User: The target is an anti-sigma factor antagonist from Streptosporangiales.

Target sequence: MPMTTDESTYELPGGGTPDWLTVRVEERDGHAVVRLDGELDLLTRPLLSAACDDLLSRGVRRIVIDATGLSFSDCAGLSALLGVRREAWRRGGSLVLTGVHGMPARLLAITGAAATLLPAETTGPAQAVGE

Starting minibinder: SKEMIEHFKIAHKRLYKKLLYLKKHHPKYVKSEEDIERLLKEFRKDMIKFYKEAKKLNPEKFN

In silico complex, binder last:
């Protein structure tokens, strides 16, 4: 967890890292879109957790993780997604993952995490066409 | 599964390269080979934890 809770750039403490993962947050009418670009893994997952914890602490209830730019993830990255979803649910909110493709989508499929993280219905139209 | 093992090998290699980069360029994060070994061990533990949770949630998906 970062030392500061606001205005942080979501980078590792004690210095900058390359842009292995960029997390952008856009808040809209009672929800937030968290856009991931790059790689979500053991080293970069604190950026995701910090962004989602900040949103939840400020009362945002609905979080959509846009993984369209997510090029890679490992199991530590997916575990972080499950963790932030659990925290959102605990606070009476929700979190869904959309736009996931390529190797991260394959990892979701072989681990079975897709059923937990992906929308069960077409309320998130970004993946309505599939493929 | 076999596909999961292959993904693990790719992820392990990518993580190791990032840890070497951090040791060279950001030594306050990664100071030594012992730090690299500790983080790789943590990665392996996370993989095992994730697999156990995934198997518990969706046992039919482990074909």

All structures and substitution effects here are computed predictions, not measurements.

Is I10F + F43M + N58T in the binder beneficial, detrimental or neutral?

Advisor: Neutral, as predicted. Binder F10 rests against target F72, which I10 only grazes. However, M43 loses most of F43's contact with target D74, and T58 drops the loop's hydrogen bond to the target G112 backbone. These changes may offset one another. The start remains the parent sequence.

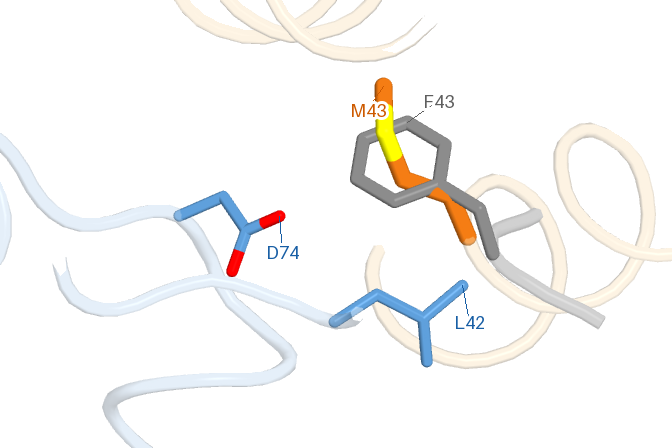
F43M near target L42 and D74, with the old side chain gray, the new one orange and target residues blue. Only one of the repeated predictions is pictured each time, with dashes for its possible hydrogen bonds; some don't hold up in repeat predictions, and the text doesn't count them.

User: Is L15A + F43Q + F50M a gain or a loss for binding?

Advisor: A predicted gain. On the binder's second helix, Q43 hydrogen-bonds to target D74 and meets target L42, and an amide plausibly suits that carboxylate better than a phenyl ring does. M50 keeps target C75, L78 and L82 but releases S79 and T111, while A15 scarcely reaches target L43. No single substitution can take the credit. This variant becomes the parent sequence.

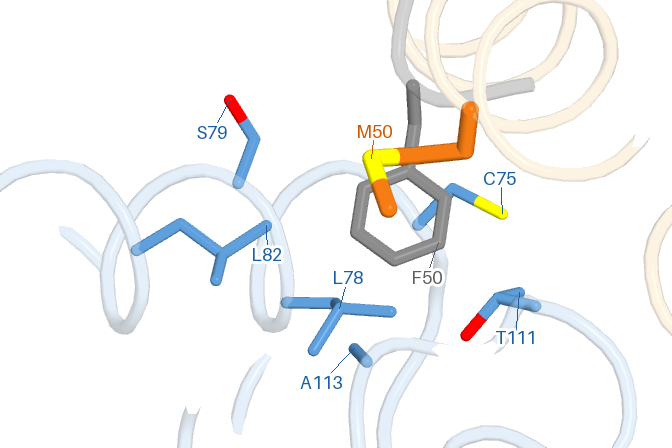
F50M among target C75, L78, S79, L82 and T111.

User: Gain, loss or no change from H7I?

Advisor: A large predicted loss. H7, on the binder's first helix, contacts target F72, D74, M103 and L107 and hydrogen-bonds to the S73 backbone. Isoleucine has no polar group to make that bond and retains only target M103 and L107. In this background, the lost contacts appear to matter. The parent sequence stays.

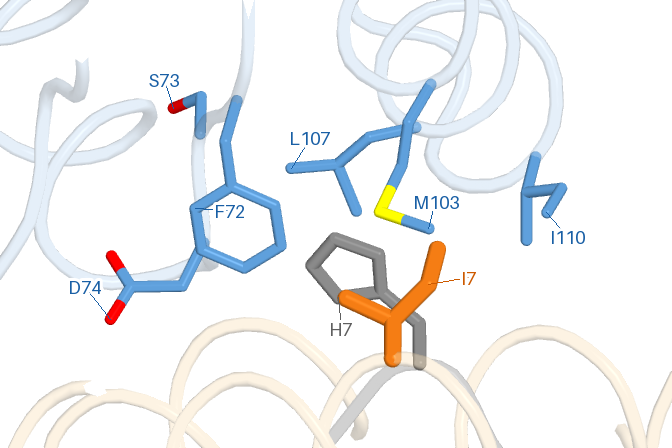
H7I beside target F72, S73, D74, M103 and L107.

User: Should Y29F go into the affinity-maturation round?

Advisor: Optional; predicted binding is about the same. This binder loop residue loses its hydrogen bond to the target G14 backbone and lies along target E11, L12 and P13, which suggests the bond is dispensable. The parent sequence keeps Y29.

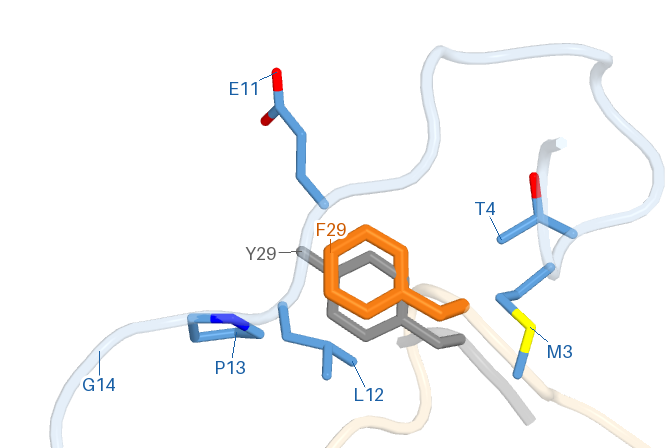
Y29F near target E11, L12, P13 and G14.

User: Does Y29I + M50S weaken binding?

Advisor: Yes, the prediction is much weaker. Binder M50 covers target C75, L78 and L82, whereas the small serine reaches only C75. I29 loses the backbone hydrogen bond and just brushes target P13 and G14. Uncovering the target's hydrophobic helix surface is a likely cost, though the loop change may contribute. Neither is carried forward.

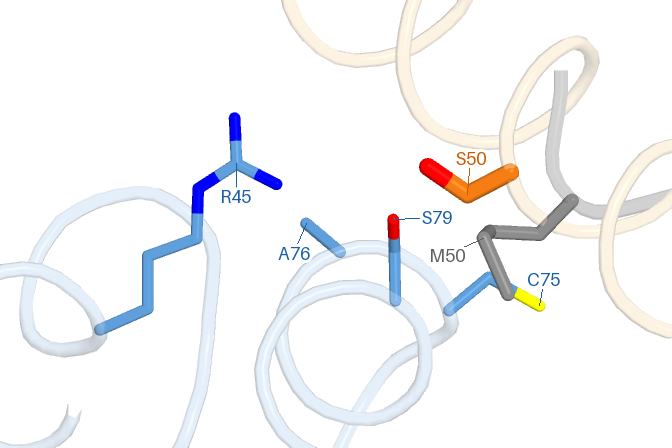
M50S near target R45, C75, A76 and S79, with the old binder laid onto the new pose.

User: Does D46E improve or worsen binding to the target?

Advisor: It is predicted to improve it. Both acids form a salt bridge with target R45 and sit against C75 and A76. Glutamate, one methylene longer, also hydrogen-bonds to target S79, so extra reach probably explains the benefit. Nearby, binder E42 picks up target L42. D46E joins the parent sequence.

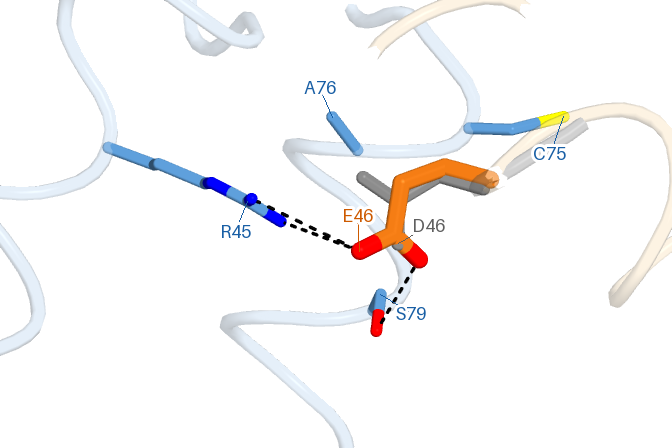
D46E with target R45, C75, A76 and S79.

User: Which label fits R14E + K18A + K49M: beneficial, detrimental or neutral?

Advisor: Detrimental, by a large predicted margin. Binder R14 pairs with target E39, and binder K18 with both E39 and D41. Those salt bridges vanish and the binder adopts a different pose, with E14 against target I110 and A18 against target F72 and D74. Lost charge complementarity is the likely cause, since binder position 49 has little contact either way. The parent sequence is unchanged.

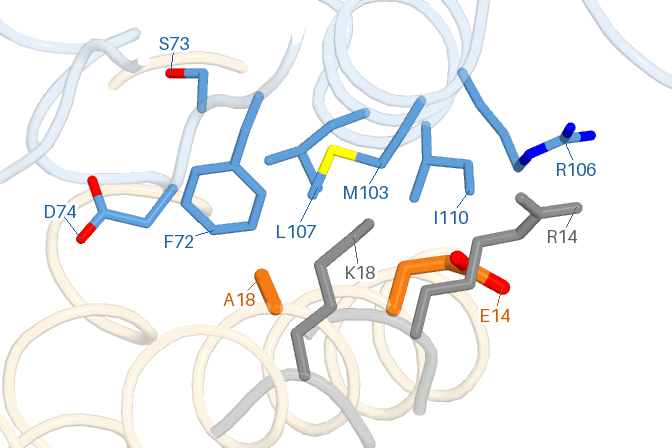
K18A + R14E near target F72, D74 and I110, with the old binder laid onto the new pose.

User: In your view, is A15L + M50H a gain or a loss?

Advisor: A gain, going by the prediction. Binder position 15 returns to its starting leucine, which meets target L42 and L43 where alanine hardly reaches. H50 gives up target L82 but keeps C75 and L78 and hydrogen-bonds to S79. Fuller hydrophobic packing, the new bond or both could be responsible. Both substitutions enter the parent sequence.

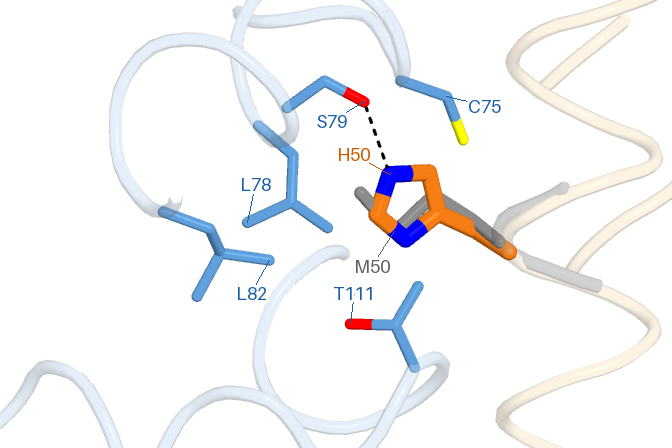
M50H beside target C75, L78, S79 and L82.

User: Gain, loss or no change from H26W?

Advisor: No predicted change. Binder H26 leans on target T17, while tryptophan only skims target G14, G16 and P18. The larger ring apparently finds no pocket to fill, and H26 is retained.

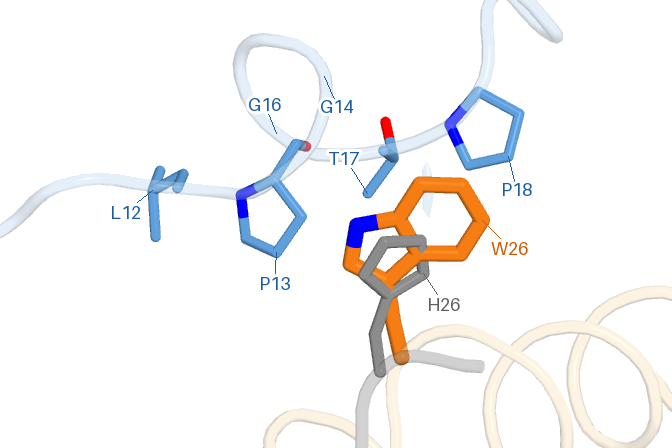
H26W near target G14, G16, T17 and P18.

User: Does Y21W belong in the affinity-maturation round?

Advisor: It is optional, as modelled binding seems unaffected. Either ring lies against target P18 and W20, and tryptophan adds target T17 without evident benefit. Tyrosine seems to cover enough of this surface already and stays in the parent sequence.

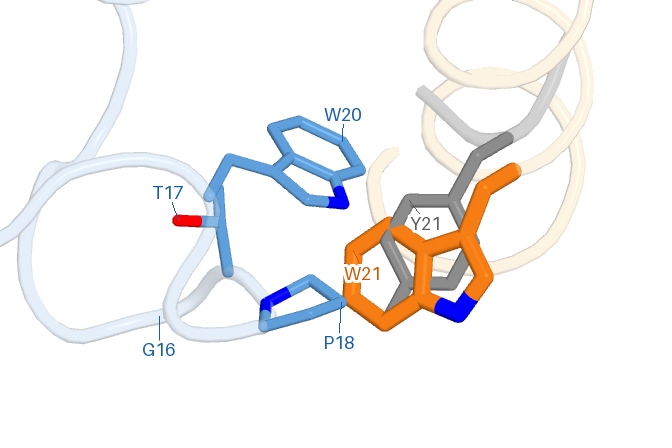
Y21W with target T17, P18 and W20.

User: Does K18G + K49Q weaken binding?

Advisor: Yes, it is expected to. Binder K18 lays its aliphatic stem on target W20 and L43 and pairs its charged tip with E39 and D41. Glycine leaves only a trace of contact with target W20 and may also destabilize the binder helix. Binder K49 is marginal to the interface, so K18G is the likelier cause. The variant is set aside.

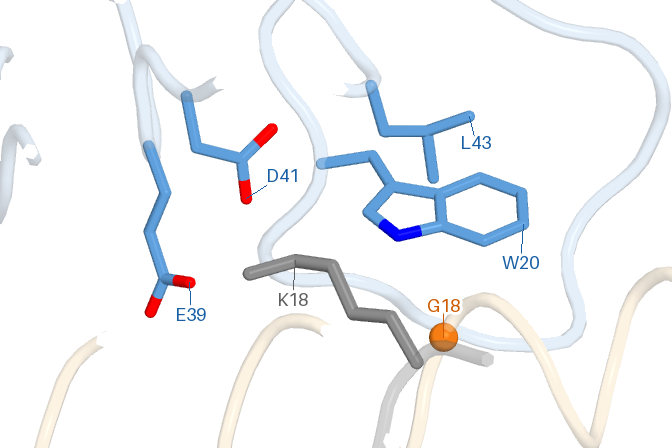
K18G beside target W20, E39, D41 and L43.

User: Can you tell me whether L15Q + K18N improves or worsens binding?

Advisor: It worsens predicted binding sharply. Binder N18 still meets target W20 but loses L43 and both salt bridges. Binder Q15 keeps target L43 but loses L42. Neutral amides seem poorly matched to a patch that combines leucines with acids. The parent sequence keeps L15 and K18.

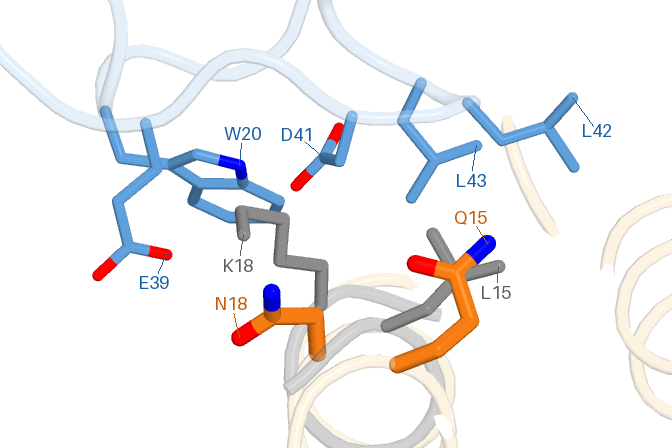
K18N + L15Q among target W20, E39, D41, L42 and L43.

User: Choose one label for H7I + R14K + Y29F: beneficial, detrimental or neutral.

Advisor: Neutral in the prediction. Binder K14 preserves the salt bridge to target E39 and the contact with F72, and F29 stays on target P13. I7 again loses target F72 and the S73 backbone bond, while it and binder I10 gain target M103. The contacts do not clearly explain why H7I is tolerated here yet costly alone; both the background and the accompanying substitutions differ. The parent sequence stands.

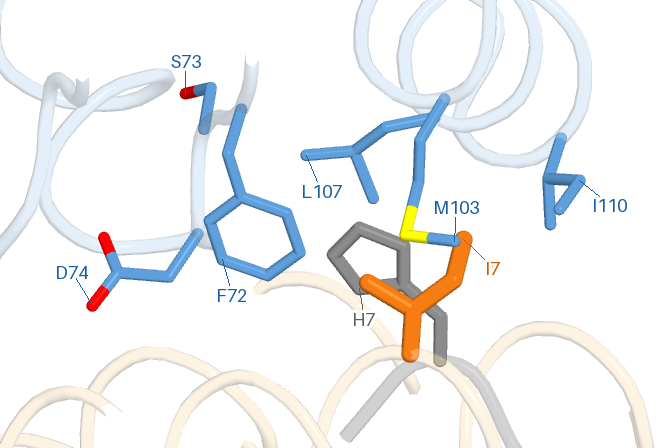
H7I near target F72, S73, M103 and L107.

User: Would you call R14H + K18I + E46I a gain or a loss?

Advisor: A predicted loss. Binder H14 replaces the salt bridge to target E39 with a hydrogen bond, and I18 holds only target W20. I46 still covers target C75 and A76 but cannot bond to R45 or S79. Removing charge pairs from both binder helices probably hurts, though the individual costs cannot be separated. None is kept.

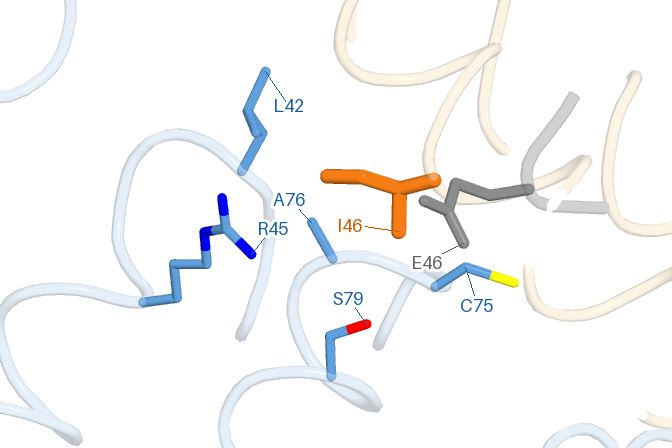
E46I with target R45, C75, A76 and S79.

User: Gain, loss or no change from R14S + L15Y + L39F?

Advisor: Loss, as computed. Binder S14 hydrogen-bonds to target E39 but lacks arginine's salt bridge and its contact with target F72. Y15 keeps target L42 and L43, while binder F39 largely slips off target L42. The lost charge, the added aromatic bulk or both may be at fault. The parent sequence stays.

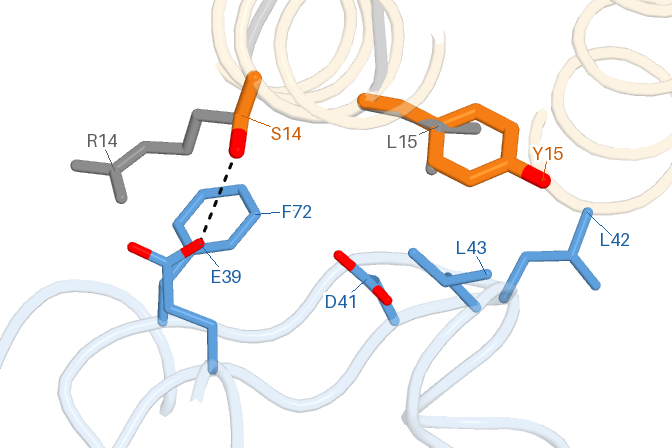
L15Y + R14S near target E39, L42, L43 and F72.

User: Should R14K + Y21F + H26F go into affinity maturation?

Advisor: Optional; binding is predicted to be similar. Binder K14 maintains the salt bridge to target E39, F21 keeps target P18 and W20, and F26 meets target G16 as well as T17. Binder L15 and L19 lose contact with target L43, with no evident net cost. Conserving the charge and the rings seems sufficient, and the variant is not carried forward.

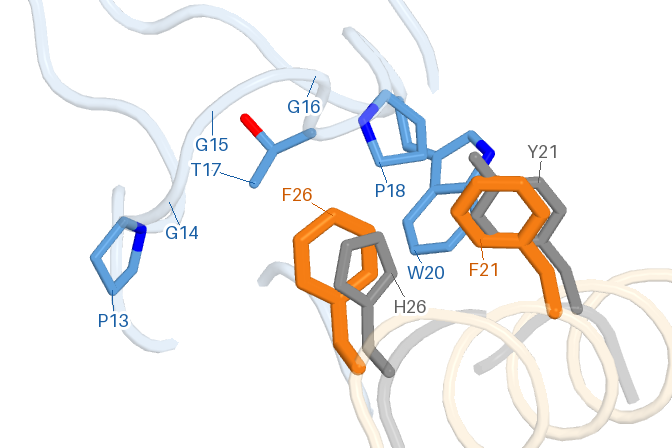
H26F + Y21F beside target G16, T17, P18 and W20.

User: Which design ranks highest overall, and what does this target want from a binder?

Advisor: The best carries F43Q + D46E + F50H relative to the start. It ranks far above the start, and its interface is confidently predicted.

Final sequence: SKEMIEHFKIAHKRLYKKLLYLKKHHPKYVKSEEDIERLLKEQRKEMIKHYKEAKKLNPEKFN

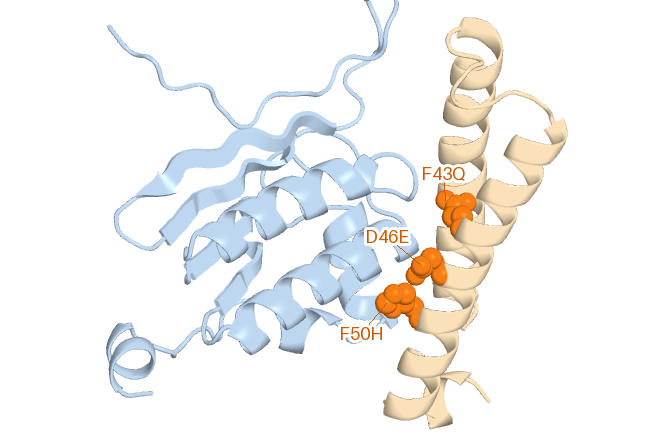
The final complex, with the target pale blue, the binder pale orange and the side chains that differ from the start as orange spheres.

On the binder's first helix, the predictions favor positive charge facing target E39 and D41: lysine at 18, and arginine or lysine at 14. Leucine at binder 15 suits target L42 and L43. Histidine is the safer choice at binder 7, where it bonds to the target S73 backbone, although isoleucine is tolerated in one combination. Any of the three aromatics tried at binder 21 covers target P18 and W20, and aromatic swaps at binder loop positions 26 and 29 change little.

On the second helix, they favor side chains that hydrogen-bond and are large enough to reach the surface: Q43 toward target D74, E46 toward target R45 and S79, and H50 against target C75, L78 and S79. Of these, only E46 is supported by a single substitution.

The predictions argue against stripping the charges from binder 14, 18 and 46, or shrinking binder 50 to serine. Those warnings all come from combined substitutions, and the most consistent concerns binder K18: every variant that replaces it is predicted to bind less well.